Engineer: The surface our nanobody covers spans a strand, a helix and nearby loops of a ubiquitin-like domain-containing protein from Archelosauria.

The target is: MDTLRRSLSRWKRYHIKVHLADEDLMMPLTVKPRDTVMDLRAYLVREGVTSWKKTFYYNSRQLEEHETLKEANIQNGSVLLLVSNKR

The starting nanobody is: EVQLVESGGGLVQPGGSLRLSCAASGFTFRLYGMSWVRQAPGKGLEWVADINAFSGNTYYVDSVKGRFTISRDNAKKSLYLQMNSLRAEDTAVYYCARRLQGSSDPGDFDHRGQGTLVTVSS

Predicted complex (target, then binder):
Amino acid sequence: MDTLRRSLSRWKRYHIKVHLADEDLMMPLTVKPRDTVMDLRAYLVREGVTSWKKTFYYNSRQLEEHETLKEANIQNGSVLLLVSNKR
Amino acid sequence: EVQLVESGGGLVQPGGSLRLSCAASGFTFRLYGMSWVRQAPGKGLEWVADINAFSGNTYYVDSVKGRFTISRDNAKKSLYLQMNSLRAEDTAVYYCARRLQGSSDPGDFDHRGQGTLVTVSS
């Protein structure tokens, strides 16, 4: 049976990078497989490095906001791309 | 190797001020959010303040708002905590912490220093 509390040390973490294309910067992140793309966006918006107009890509595919990093086949060592939608 | 070294703690009377410093090395400081956390005698860790890597936005636990100011100097790879209007309840070991990048939860970190003791007493 699961304990009444869980610590973050009990959860698998992936060490990934986000290539901030507009800034030409590789930002290291430590994330959980069950985080959603929306969770990742929220973190980066809080950090001031993105707006809701930027798009995440992985393996040339645009990521959907509700999918988890695991569902997107993101794993330890993955590099995501964050690109402005400016036209 | 990630290293965080706190300094500036000491004995101060209620209403007094202290400025804590943290020297960081072994990682690209400007890319990481940073925190101060503290542990009062016989208590668990309490998150005190955060500062974001890029925006520079700051966040505080309610009990220190208006009294404490977190700041950073990326060129000097240093983190600071200016503590004013100190109270007995602020007595604790204060730790500089590197935030767990990708987490928005207060007090999530992957490294901390040895701590510096702040004693607020008559």

Analyst: The structures and binding effects here are presumably sensible estimates, all computed rather than measured. Numbering runs sequentially along each chain, with no antibody scheme.

Engineer: All changes are in the binder. What do N52T, A53Y, R99Y and S104D do together?

Analyst: Asn52 and Ala53 hydrogen-bond to target Arg46 and Glu47, respectively. Arg99 sits near that like-charged arginine, and Ser104 grazes the helix. Predicted binding is about unchanged, so the start remains the running best. In a shifted pose, Thr52 bonds to target Glu47, while Tyr53 and Tyr99 meet target Pro28 and Arg46. Lost strand contacts from Tyr32 and Leu100 may offset these gains.

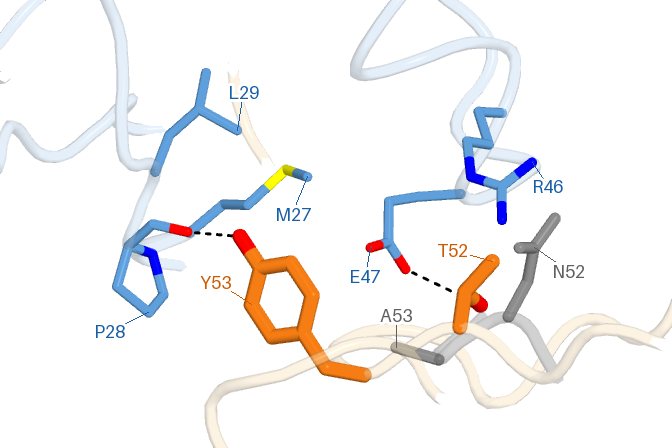
A53Y and N52T near target Pro28, Arg46 and Glu47, with old side chains gray, new ones orange and target residues blue. Each close-up shows one of several predicted models, with close polar atoms joined by dashes; the text follows the consensus of the predictions, so the two can differ.

Engineer: What about D50T, in CDR2?

Analyst: Asp50 forms a salt bridge with target Arg46. The calculation is roughly indifferent, and the aspartate stays. Threonine finds no lasting contact, suggesting the bridge is dispensable.

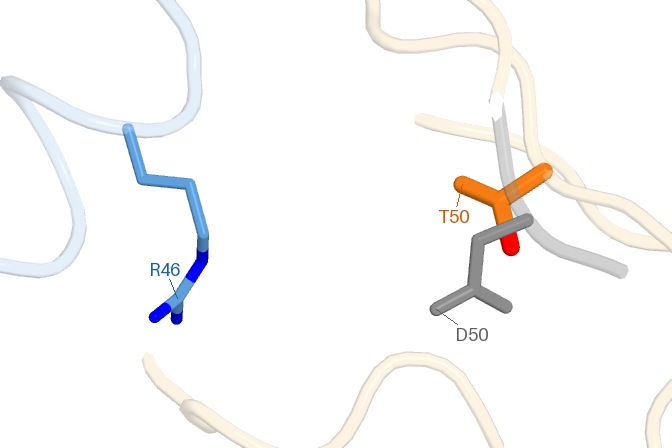
D50T beside target Arg46.

Engineer: And F54M?

Analyst: Phe54 rests against target Leu25, Met27 and Val49. The modelled interface holds about level, and the change is not kept. Methionine retains target Leu25 and Val49, so a flexible hydrophobic side chain apparently also suits this greasy patch.

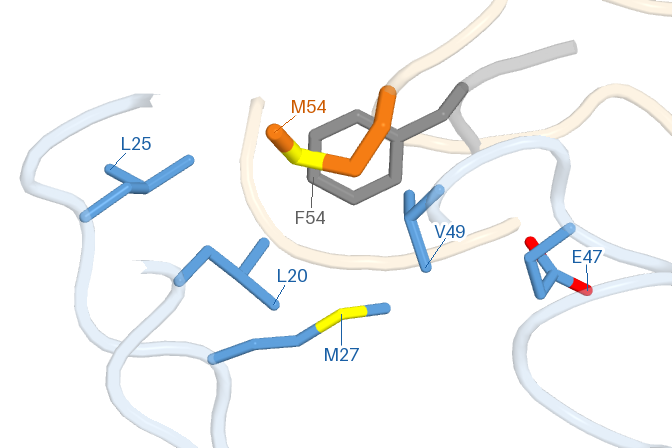
F54M with target Leu25, Met27 and Val49.

Engineer: How do R30Y, N57Y, Y59W and Q101K fare?

Analyst: Arg30 grazes target Leu25, Asn57 has no regular partner, and Tyr59 leans on target Arg46. Gln101 touches target Leu29 and hydrogen-bonds to target Thr30 and Tyr43. The variant is predicted to impair binding. No reliable pose emerges, so contacts cannot explain why.

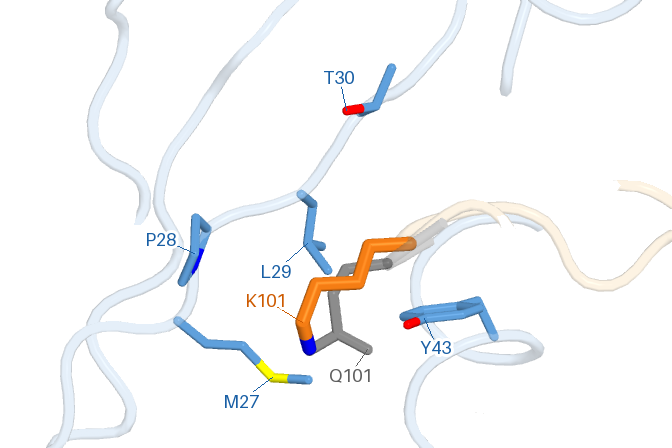
Q101K near target Leu29, Thr30 and Tyr43.

Engineer: What happens with L31I, Y32F, D50N and G102D?

Analyst: Leu31, Tyr32 and Asp50 meet target Leu25, Pro28 and Arg46, respectively, while Gly102 skims the strand and helix. This combination is expected to hurt. Its placement is uncertain; aspartate might crowd the glycine's spot, but that change is not isolated.

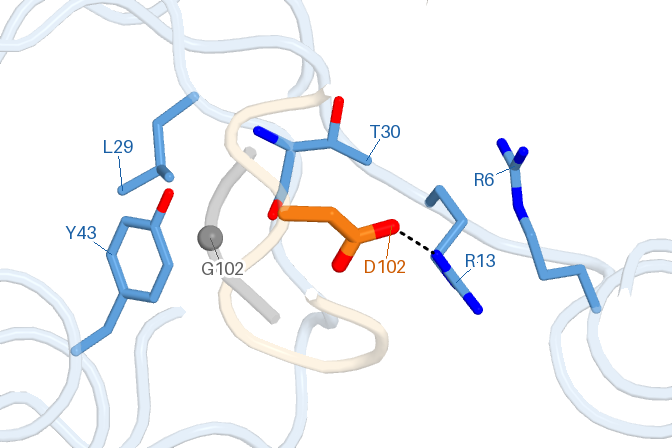
G102D near target Leu29, Thr30 and Tyr43.

Engineer: And Y32K, F54Y, L100K and S103D?

Analyst: Tyr32 and Leu100 lie against target Pro28 and Thr30, Phe54 covers the hydrophobic patch, and Ser103 brushes target Tyr43. The calculation disfavors the set. There is no dependable pose, though putting charges where uncharged side chains packed could be costly.

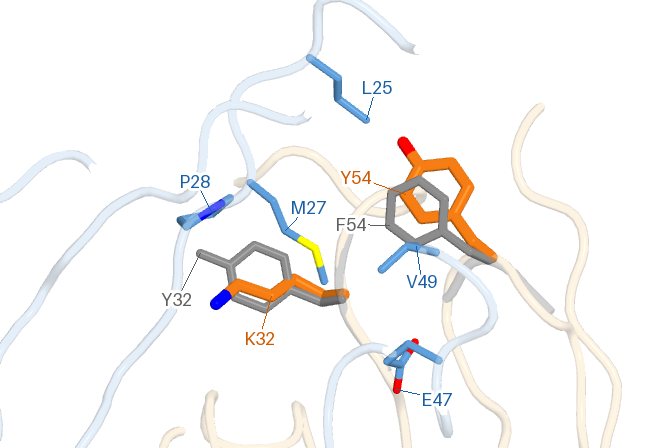
F54Y and Y32K, overlaid on the earlier pose, near target Leu25, Pro28 and Val49.

Engineer: What does N52D do alone?

Analyst: Asn52 hydrogen-bonds to the backbone of target Arg46 and lies against target Glu47. The change is predicted to destabilize the complex. The pose is unresolved, but aspartate lacks the amide's hydrogen-bond donor and plausibly repels the glutamate.

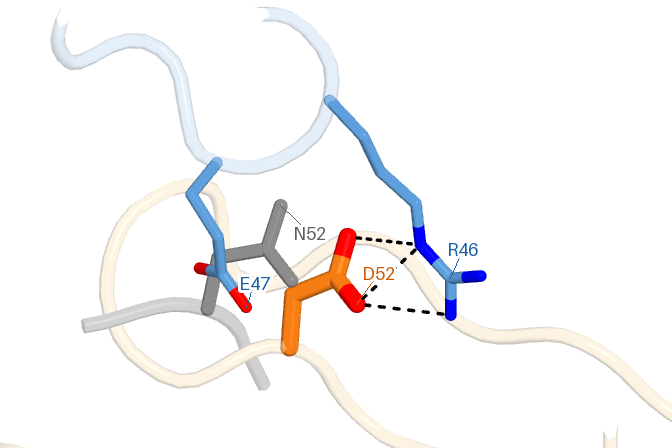
N52D beside target Arg46 and Glu47.

Engineer: How about L31F, N52S, L100P and Q101F?

Analyst: Leu31 and Leu100 touch the target strand, Asn52 holds the helix, and Gln101 links both. The modelled interface deteriorates, leaving no clear arrangement. Lost side-chain hydrogen bonds or a proline-constrained CDR3 might contribute.

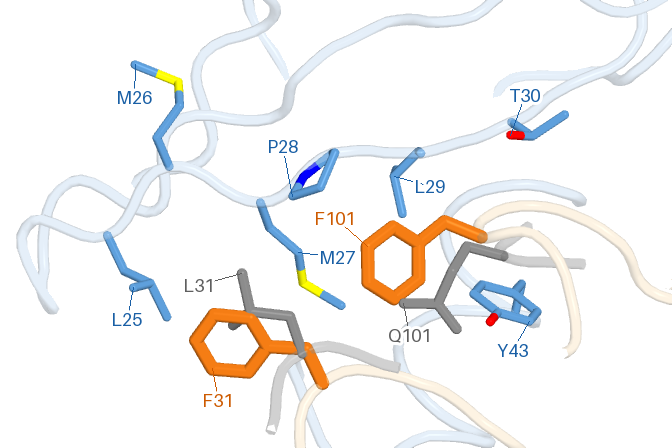
Q101F and L31F near target Leu25, Thr30 and Tyr43.

Engineer: Suppose N52S and Q101F come with R30G and L100Y instead?

Analyst: Arg30 only brushes target Leu25, and Leu100 contacts target Thr30. This is also expected to hurt, and the start remains the running best. With no trustworthy pose, the shared changes are suspects, though neither is tested alone.

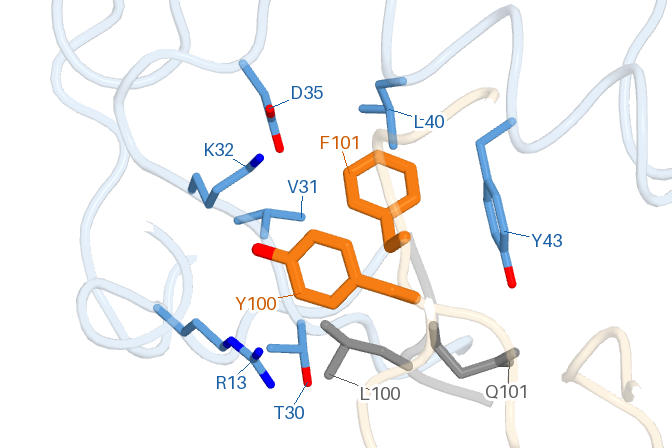
Q101F and L100Y near target Arg13, Thr30 and Tyr43.

Engineer: What of R30V, D50W, Q101M and D108Q?

Analyst: Arg30 is peripheral, Asp50 pairs with target Arg46, Gln101 spans strand and helix, and Asp108 touches target Leu8. Expected binding hardly moves, so nothing is adopted. The binder shifts, with Met101 keeping the backbone bond to target Thr30 and reaching target Glu47. The other new residues lack stable partners. Arg99 leaves target Arg46, and reduced repulsion may balance the losses.

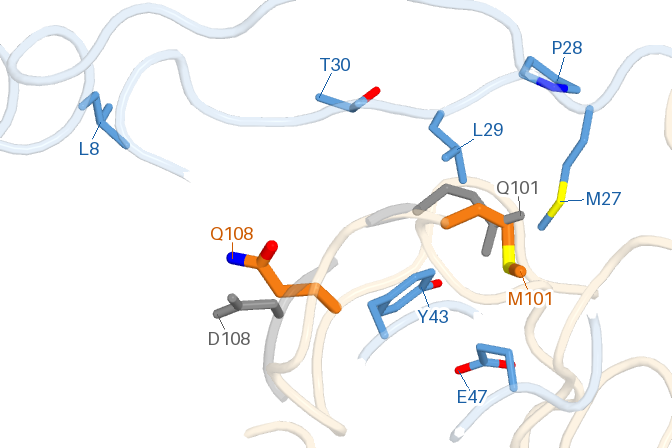
Q101M and D108Q with target Leu8, Thr30 and Glu47.

Engineer: And N57R, Q101R, S103P and D108E?

Analyst: Asn57 is unengaged, Gln101 bonds to target Thr30 and Tyr43, Ser103 grazes that tyrosine, and Asp108 meets target Leu8. The variant is predicted to improve binding and becomes the running best.

In a shifted pose, Arg57 bonds to the backbone of target Val45 and Arg46. Arg101 keeps the backbone pairing with target Thr30 and adds packing and a hydrogen bond at target Pro28. Pro103 nestles against target Asp35, Asp39, Leu40 and Tyr43, and Glu108 forms a salt bridge with target Arg13. Tyr32 and Leu100 lose their strand contacts. Proline's rigid ring and glutamate's longer reach may help, but the credit belongs to the set.

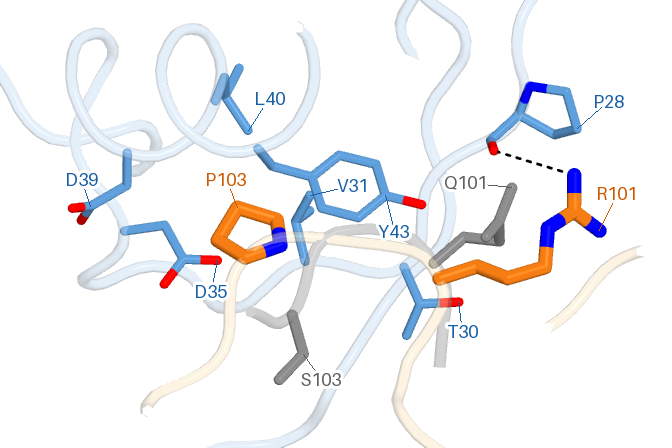
Q101R and S103P with target Pro28, Thr30, Asp35, Leu40 and Tyr43.

Engineer: On that background, what do D50W, L100I, P106F and E108M do?

Analyst: Asp50 pairs with target Arg46, Leu100 and Glu108 both engage target Arg13, and Pro106 has no consistent partner. The calculation strongly disfavors this variant, and its pose is uncertain. Disruption around target Arg13 is one possible cause, since methionine cannot form a salt bridge.

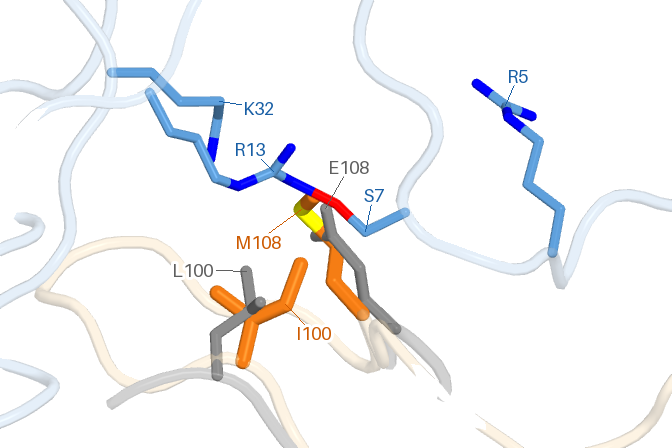
E108M and L100I, overlaid on the earlier pose, near target Ser7 and Arg13.

Engineer: What about P103N?

Analyst: Pro103 sits against target Asp35, Asp39, Leu40 and Tyr43. Replacing it is predicted to impair binding severely. No convincing pose remains, presumably because asparagine supplies neither the ring's nonpolar packing nor its backbone restraint.

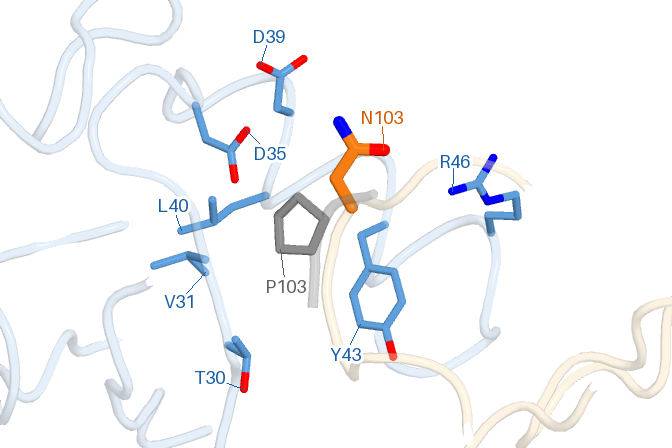
P103N near target Asp35, Asp39, Leu40 and Tyr43.

Engineer: And its neighbor, G102M?

Analyst: Gly102 lightly touches target Leu29, Thr30 and Tyr43. Methionine is expected to hurt badly. The geometry is unresolved, but there may be little room for a side chain, or the loop may need glycine's backbone freedom.

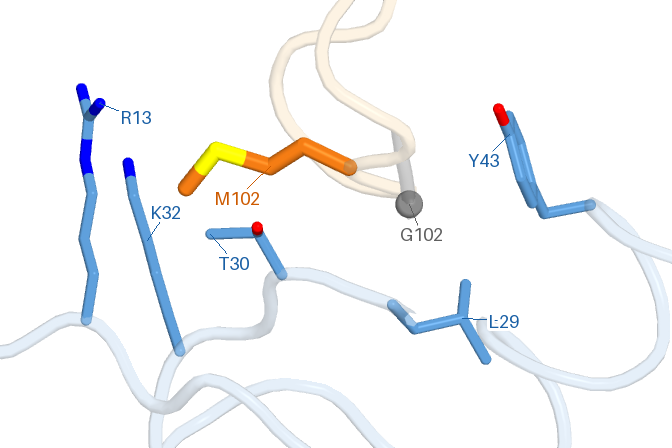
G102M near target Leu29, Thr30 and Tyr43.

Engineer: How does Y32N fare, in CDR1?

Analyst: In the running best, Tyr32 has no persistent target contact. The modelled interface improves greatly, and the change is carried forward. Asn32 has no steady partner either. Elsewhere, Leu31 gains target Met27 and Pro28, framework Val37 gains target Leu4, and Tyr59 loses target Arg46. Removing the bulky ring may let the binder settle better, an indirect effect that the residue's own contacts cannot explain.

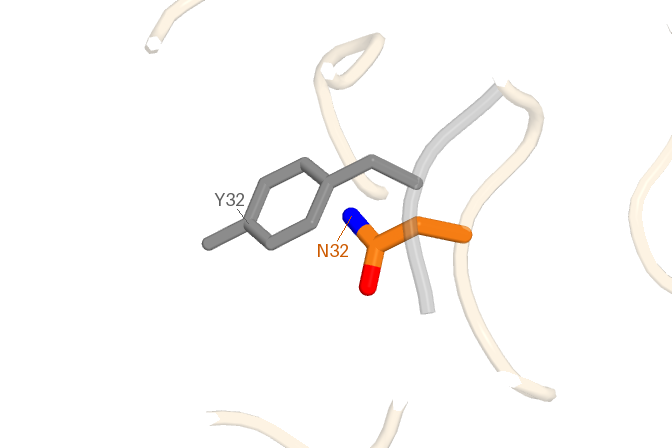
Y32N, with no target residue near enough to draw.

Engineer: What happens with N52Q, R101G, E108D and D110E?

Analyst: Asn52 holds target Arg46 and Glu47, and Arg101 lies over target Met27 and Pro28. Glu108 engages target Ser7 and Arg13, while Asp110 skims target Arg6. The set is predicted to destabilize the complex sharply and is dropped. The pose shifts, with Gln52 bonding to target Glu47 and Gly101 keeping only the backbone bond to target Thr30. Neither new acid has a lasting partner. Losing the arginine's packing and the salt bridge probably outweighs fresh contacts elsewhere in CDR3.

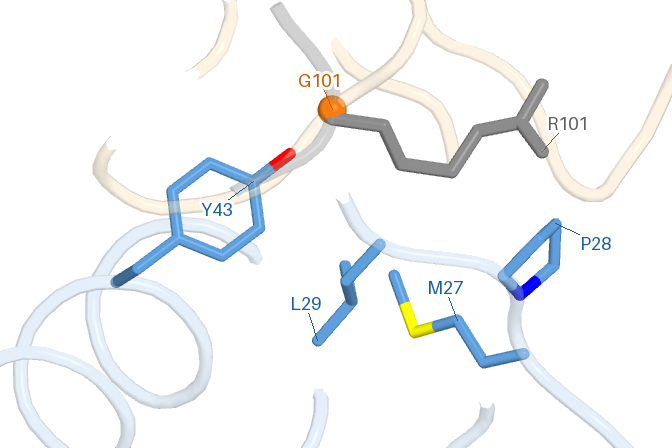
R101G near target Met27, Pro28 and Tyr43.

Engineer: Which design is best overall?

Analyst: The one carrying Y32N, N57R, Q101R, S103P and D108E. It is predicted to bind far better than the start, with moderate confidence in its interface.

Its sequence is: EVQLVESGGGLVQPGGSLRLSCAASGFTFRLNGMSWVRQAPGKGLEWVADINAFSGRTYYVDSVKGRFTISRDNAKKSLYLQMNSLRAEDTAVYYCARRLRGPSDPGEFDHRGQGTLVTVSS

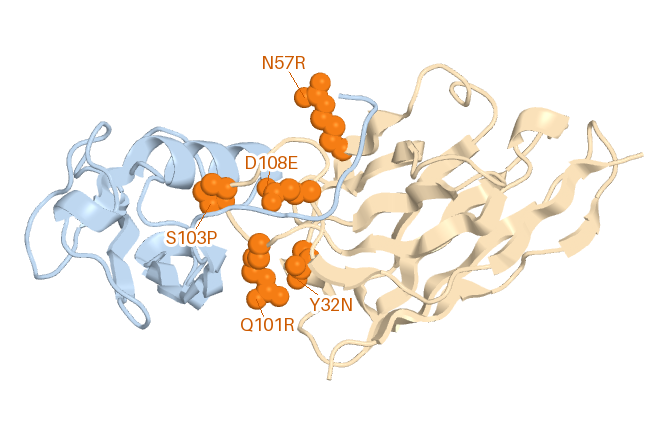
The whole final complex, with the target pale blue, the binder pale orange and side chains differing from the start as orange spheres.

Engineer: So what does this target want from a binder?

Analyst: The predictions favor a CDR3 that pairs its backbone with target Thr30 and lays a long side chain, here Arg101, over target Met27 and Pro28. Tiny Gly102 and rigid Pro103 follow, the proline resting on the helix, and single changes support both. Leu100 and acidic Glu108 engage target Arg13, though their evidence comes from grouped changes.

In CDR2, they favor a neutral hydrogen-bond donor at 52, backbone bonds to target Glu47, and phenylalanine or methionine at 54 for the hydrophobic patch. In CDR1, they prefer asparagine to tyrosine at 32, with nonpolar Leu31 on the strand. They argue against a negative charge at 52, bulk at 102 and trading Pro103 for a flexible polar residue, and more tentatively against shortening Arg101 or Glu108.